The S-protein homolog from Orobanchaceae posed a problem of mixed chemistry. Its site offered a β-strand whose backbone needed hydrogen-bond partners, flanked by aromatic and aliphatic side chains with polar and charged groups scattered among them. A binder had to cover the nonpolar surface without stranding the polar groups away from water.

Target sequence: MELSKEHFFIIAFALLVLANKPIASQAKETNLLDYTVVSVKNDIQSENITIHCYSTEDNLGTLTLSYGANYTWHFNINVGRSTKFWCDFKTTHGSGNYGVYTPKLHVRCDYQCNWLIRANGPCLVQSNYYGQLWCQNWKSVPSLQNLSPKSPE

The starting minibinder had 91 residues: MDFYESARRAFNLILENLDKIIRAVRRAYREGADSLSMTLYLESDGKPYIMNVKAYRRKGYWKVYVLVRDEDGNATLVIFTVSNKVLDKEE

This is the structural model for those sequences.
Amino acid sequence: MELSKEHFFIIAFALLVLANKPIASQAKETNLLDYTVVSVKNDIQSENITIHCYSTEDNLGTLTLSYGANYTWHFNINVGRSTKFWCDFKTTHGSGNYGVYTPKLHVRCDYQCNWLIRANGPCLVQSNYYGQLWCQNWKSVPSLQNLSPKSPE
Amino acid sequence: MDFYESARRAFNLILENLDKIIRAVRRAYREGADSLSMTLYLESDGKPYIMNVKAYRRKGYWKVYVLVRDEDGNATLVIFTVSNKVLDKEE
């Protein structure tokens, strides 16, 4: 059941808060209950990828992900005015900057936007469409002649 | 391939140490600091985790970033705020 997988983090968090009274008290006094999730998983075999994710308020840093590893972040949409995140991806198959969480994406993934980074490009798991992948092509790709002289994207 | 297992364990570790994190932020707040950085080396089910906490003073609150990394290269980041009212409370 694809719905249960993609809402697991919210359900698990709520259950932990309810089951642990000292943690529940501190969670009420912070904004931990209003969580949104974005994740990026490297789905390119035999390759490490480089990601740099950010919003207007937060620079999440640059990370290297081995095959099968993921980077997940949780944030409260009531903190700050912007609720958009972008990622720069670098792979041997291509590179580009993509909006991984934007208002336009709510129709596809609601508040849990999970991305699989594949050889052809980043793919969103569409929880609102039975988990069907929505894939984008790399904005910049290496040439067969071992790199284009101009790849400004 | 289990997105949810690694993130669930990271959440559990953050919740289990939330009291410690808030105490550290409260101390920094009361000492008049502008930021805090701390690292915790944790275990869950015999596996090691590294938790990095960074917190920054803002107007009326602190913004907290908690990053948990496991031995398999997964990373989980939780971003939250703690109001100065919460930090002013006695323990």

All structures were computed, and each effect on binding was a call based on how the modelled interface was rated, not a measurement.

In the starting model, the binder's fourth strand ran along the target's strand from N70 to H74, with binder A75, L77 and I79 making backbone hydrogen bonds. The binder's first helix and N-terminal loop touched the surrounding surface. Each candidate carried one mutation and was compared with the parent sequence, the best design up to that point.

## Candidate 1: Y4V

Y4V, in the binder's N-terminal loop, was predicted to leave binding about the same. The tyrosine had packed against target K5, E6 and F9 and hydrogen-bonded to the backbone of the first two. Valine made no lasting contact, and the first helix also lost its hold on target F8 and L16. These contacts apparently contributed little in this pose. The parent sequence was retained.

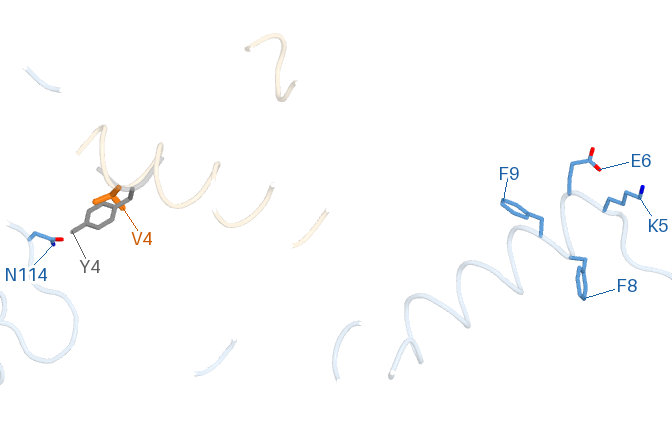
Y4V near target K5, E6, F8, F9 and N114, with the old side chain in gray, the new one in orange and target residues in blue. Here and below, any dashes link polar atoms that lie close in one sampled model; the text goes by what most predictions agree on, which may be fewer bonds.

## Candidate 2: V78F

The calculation favored V78F, in the binder's fourth strand. Valine had touched only target H74, whereas phenylalanine lay against both H74 and L32. The larger ring probably helped by bridging the paired strand and a nonpolar side chain in a target loop. A few binder contacts with target K5, F13 and L16 disappeared, but V78F was carried forward in the new parent sequence.

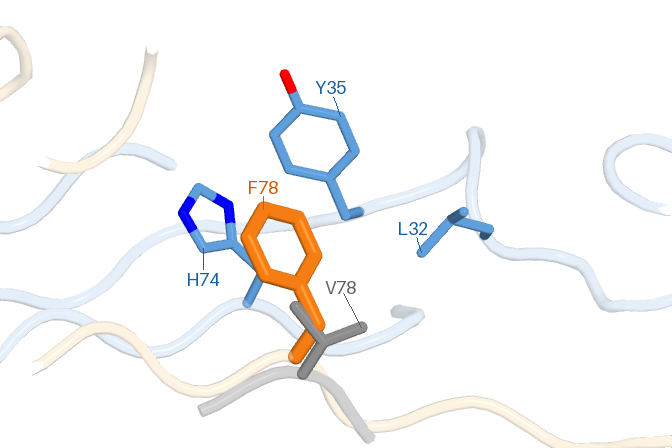
V78F with target L32, Y35 and H74.

## Candidate 3: F80S

F80S, two positions along the same strand, was predicted to diminish binding. Phenylalanine had covered target T30 and L32, while the small, polar serine found no steady partner. Neighboring binder T81 also lost its hydrogen bonds to target N31. Giving up this packing, with only a distant contact between binder M1 and target V125 in return, was the likely cost. The mutation was dropped.

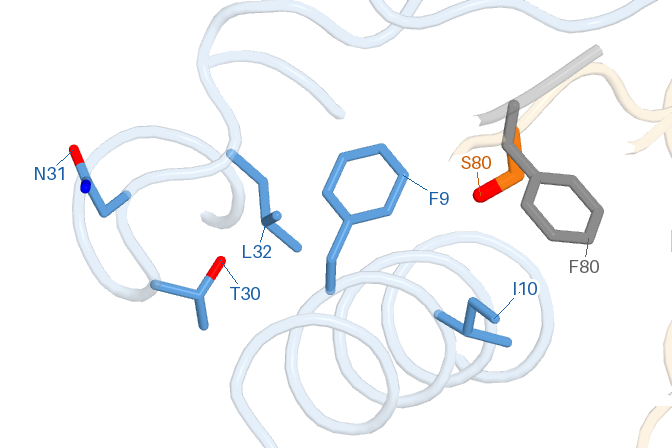
F80S with target F9, I10, T30, N31 and L32.

## Candidate 4: I79M

With I79M, also in the fourth strand, the binder was predicted to bind worse. Methionine preserved the backbone hydrogen bond to target H74 and spread across D58, L60, W73, F75 and F85. Elsewhere, the binder picked up contacts with target K5, F9 and F13, but binder F3 left target K41 and L116, and binder T81 lost its backbone bond to target N31.

A wider reach was therefore no guarantee of a better fit. Isoleucine, being β-branched, suits a strand and has less flexibility to surrender than methionine, which may explain the result. I79 was kept.

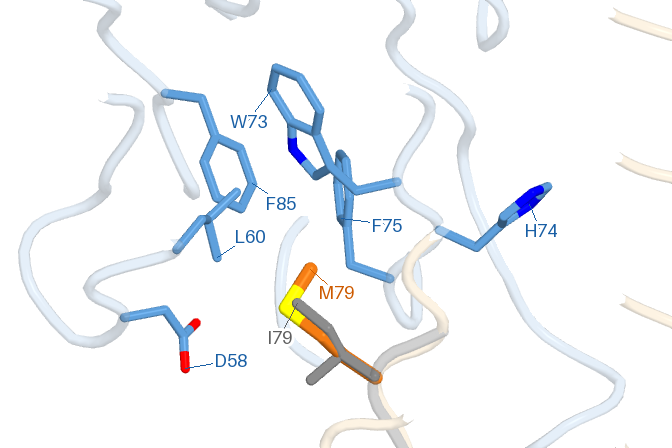
I79M with target D58, L60, W73, H74, F75 and F85.

## Candidate 5: F80Y

F80Y was computed to be unfavorable. Although it added only a hydroxyl, the binder shifted, and the ring packed against target F13 instead of T30 and L32. Binder T81 lost its backbone bond to target N31, and binder F3 and L18 lost packing on target K41 and Q26, respectively. The hydroxyl may have fitted poorly where the phenyl ring had sat. The parent sequence stood.

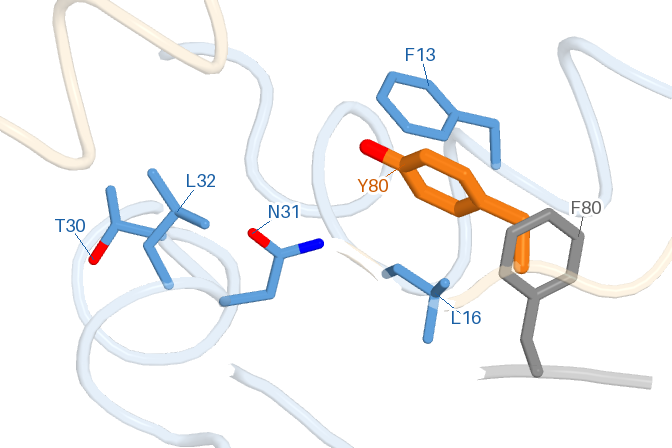
F80Y with target F13, L16, T30, N31 and L32.

## Candidate 6: A33E

The calculation was essentially indifferent to A33E, in a binder loop. Neither alanine nor glutamate made steady contact with the target, so the new charge presumably stayed in water. A contact appeared between binder M1 and target V125 without evident benefit, and the mutation was not adopted.

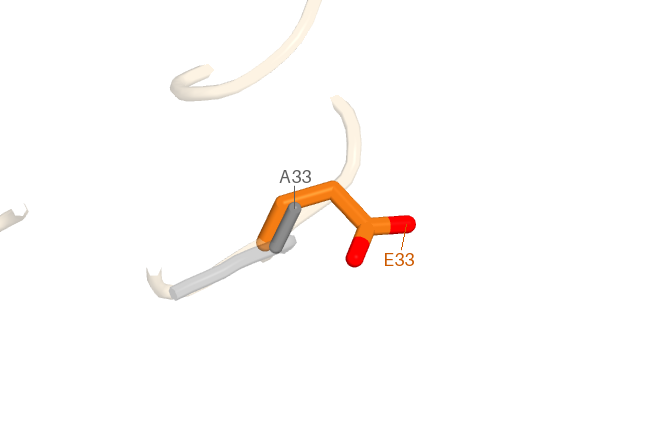
A33E, with no target residue close enough to be drawn.

## Candidate 7: F80D

F80D was expected to leave affinity roughly unchanged. The binder shifted, exchanging the phenylalanine's packing on target T30 and L32 for an aspartate that touched and hydrogen-bonded to target Y35. Binder F78 also reached Y35, while the bonds from binder T81 to target N31 and the packing of binder L18 on target Q26 were lost.

The new contacts plausibly offset the losses, something serine and tyrosine had not managed. Position 80 thus did not strictly require a ring, but with no predicted gain, the parent sequence kept F80.

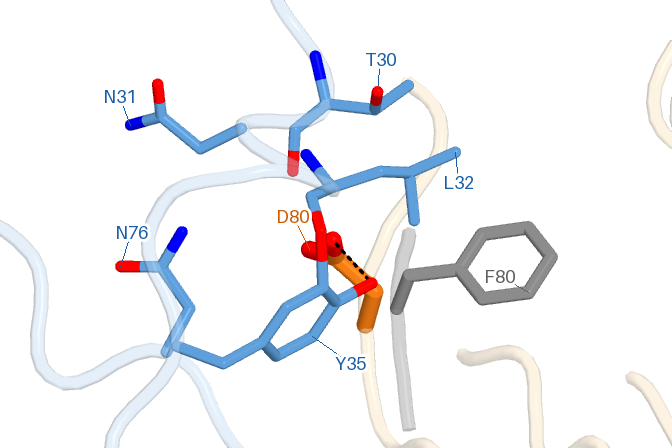
F80D with target T30, N31, L32, Y35 and N76.

## Candidate 8: M1F

M1F, at the tip of the binder's N-terminal loop, was predicted to boost binding greatly. Methionine had made no steady contact. With phenylalanine, the pose shifted and the backbone of residue 1 hydrogen-bonded to target Q112. Binder D2 gained a hydrogen bond to target H74, and binder Y4 settled against target S39 and K41, while binder F3 gave up K41 and L116.

The benefit seemed to come from reseating the whole loop on the target's strands. The new ring had no steady packing partner, so the contacts did not explain why phenylalanine prompted the move. M1F joined V78F in the parent sequence.

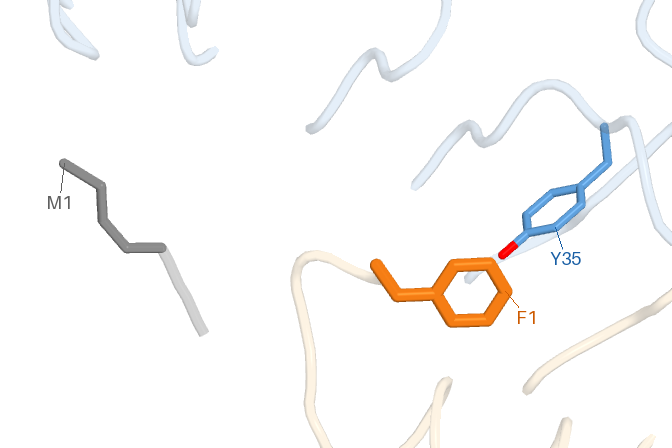
M1F with target Y35, the old binder laid onto the new pose.

## Candidate 9: F80Y in the M1F background

Tried in this new setting, F80Y was strongly disfavored by the calculation. The tyrosine lost the packing on target T30 and L32 and found no replacement. The binder shifted, and three N-terminal contacts disappeared: binder F1 with target Q112, binder D2 with target H74, and binder Y4 with target S39. A poor local fit apparently disturbed the wider interface, and F80 was again retained.

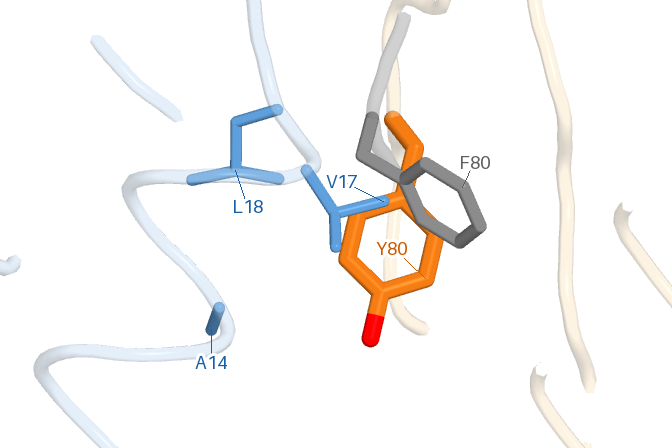
F80Y with target A14, V17 and L18, the old binder laid onto the new pose.

## Candidate 10: D72Q

D72Q, in the binder loop leading into the fourth strand, was expected to reduce affinity sharply. Aspartate and glutamine alike only grazed target S66 and A69, so the local contacts offered no explanation. The pose nevertheless moved and the same three N-terminal contacts were lost, although binder Y4 gained a hydrogen bond to target Q112. Aspartate often stabilizes turns and may have done so here. It stayed in the parent sequence.

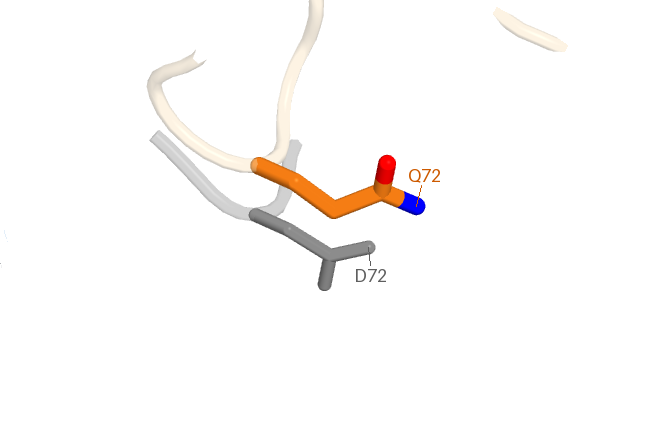
D72Q, with no target residue near enough to appear.

## Candidate 11: F11W

Predicted binding was about the same with F11W, in the binder's first helix. Phenylalanine had packed on target L32, and tryptophan extended that contact to L33 and Y35. There was evidently room for a larger ring, but the extra coverage brought no clear advantage, and the mutation was not carried forward.

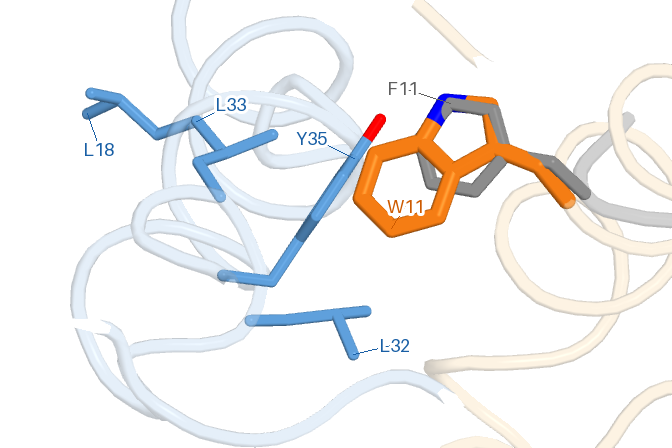
F11W with target L18, L32, L33 and Y35.

## Candidate 12: I22T

The candidate bearing I22T, further along that helix, was predicted to bind far worse. Isoleucine had only brushed target Q26 and T30, and threonine made no steady contact. So small a local loss hardly accounted for the result, but the binder also shifted and shed the three N-terminal contacts. The more polar threonine may have weakened the packing that positioned the helix. I22 remained.

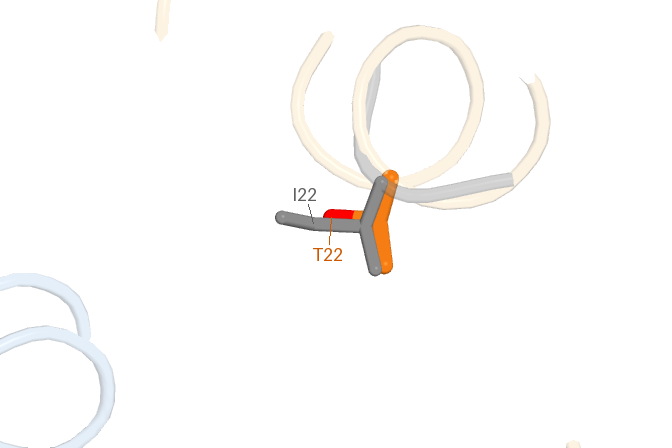
I22T, with the old binder laid onto the new pose and no target residue close enough to be drawn.

## Candidate 13: F78Y

The calculation disfavored F78Y, in the fourth strand. Tyrosine kept the packing on target L32 and H74 and added a hydrogen bond to H74. However, binder D2 lost its own bond to that histidine, and the contacts of binder F1 with target Q112 and binder Y4 with target S39 also went. The hydroxyl may have competed with D2, gaining one bond at the expense of the loop's placement. The parent sequence kept F78.

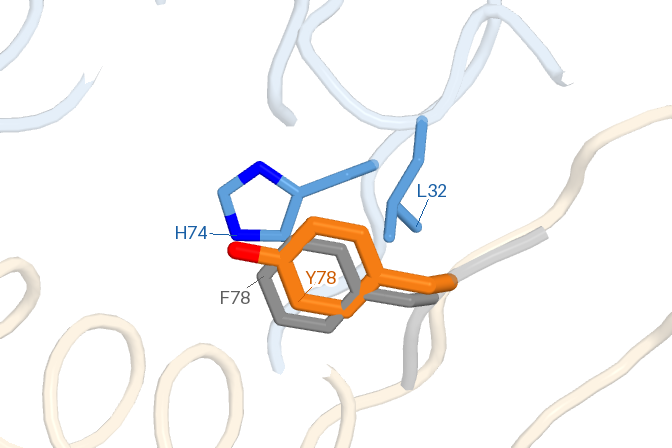
F78Y with target L32 and H74.

## Candidate 14: Y4N

Y4N, in the N-terminal loop, was predicted to diminish binding. Tyrosine had lain across target S39, K41 and N70, whereas the shorter asparagine only skimmed T72. The bond from binder D2 to target H74 and the packing of binder N74 on target N70 were lost too. Valine had been tolerated here before the loop moved, which suggested that the ring mattered once it rested on the target's strands. Y4 was retained.

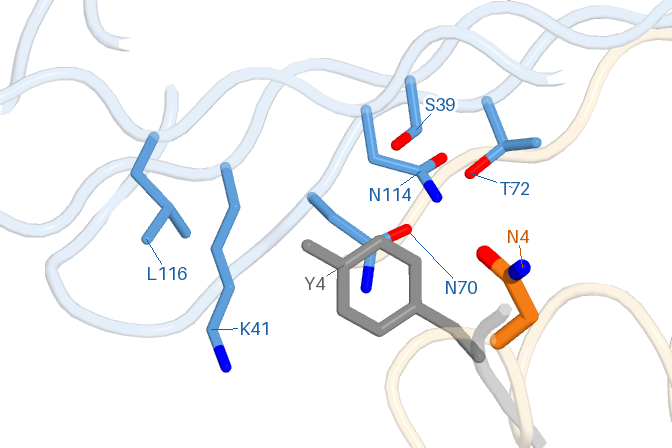
Y4N with target S39, K41, N70, T72, N114 and L116.

## Candidate 15: F3S

F3S, in the same loop, was computed to be highly unfavorable. Phenylalanine had packed against target N114, while serine made only glancing contact with N70. The pose shifted, and the three contacts made by binder F1, D2 and Y4 were lost once more. The ring probably helped hold its neighbors in place, and the mutation was rejected.

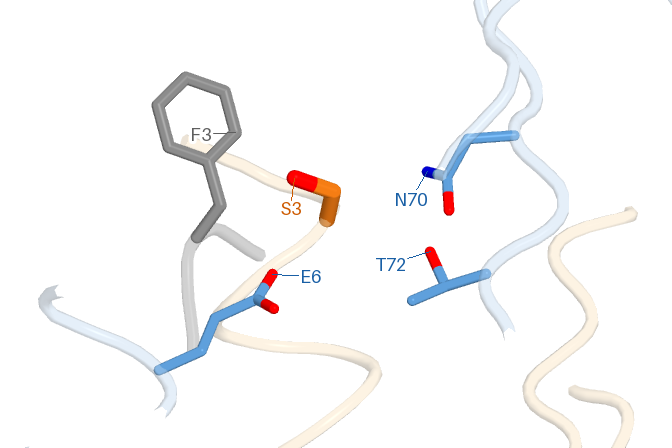
F3S with target E6, N70 and T72, the old binder laid onto the new pose.

## The resulting design

The best design was candidate 8, carrying M1F and V78F. It was predicted to bind far better than the starting minibinder, and its interface was modelled with confidence.

Final sequence: FDFYESARRAFNLILENLDKIIRAVRRAYREGADSLSMTLYLESDGKPYIMNVKAYRRKGYWKVYVLVRDEDGNATLFIFTVSNKVLDKEE

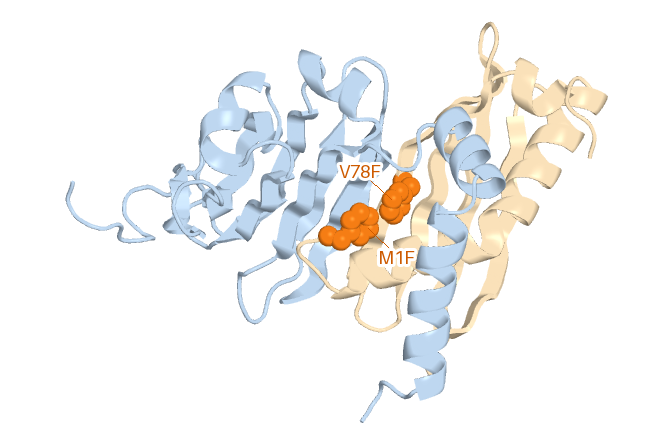
The whole final complex, with the target in pale blue, the binder in pale orange and the side chains that differ from the start as orange spheres.

## What the predictions favored

The favored interface was built on strand pairing between binder A75, L77 and I79 and target N70, T72 and H74. Binder L77 packed on target L60, Y71 and W73, and isoleucine was preferred to methionine at position 79. Target L32 gathered nonpolar side chains from binder F11, L18, F78 and F80. Phenylalanine was the best residue tried at 78, while at 80 only aspartate matched it, in a different pose. Around this core, binder K63 and K89 formed salt bridges with target E57 and D58 and with E29, respectively, though neither lysine was varied.

The predictions also favored an N-terminal loop seated on the target's strands, with phenylalanine at position 1, D2 bonded to target H74, and aromatic rings at 3 and 4. They argued against tyrosine at 78 or 80, serine at 3 or 80, and asparagine at 4. They also favored keeping binder I22 and D72, whose replacement upset the modelled pose even though both had scarcely touched the target.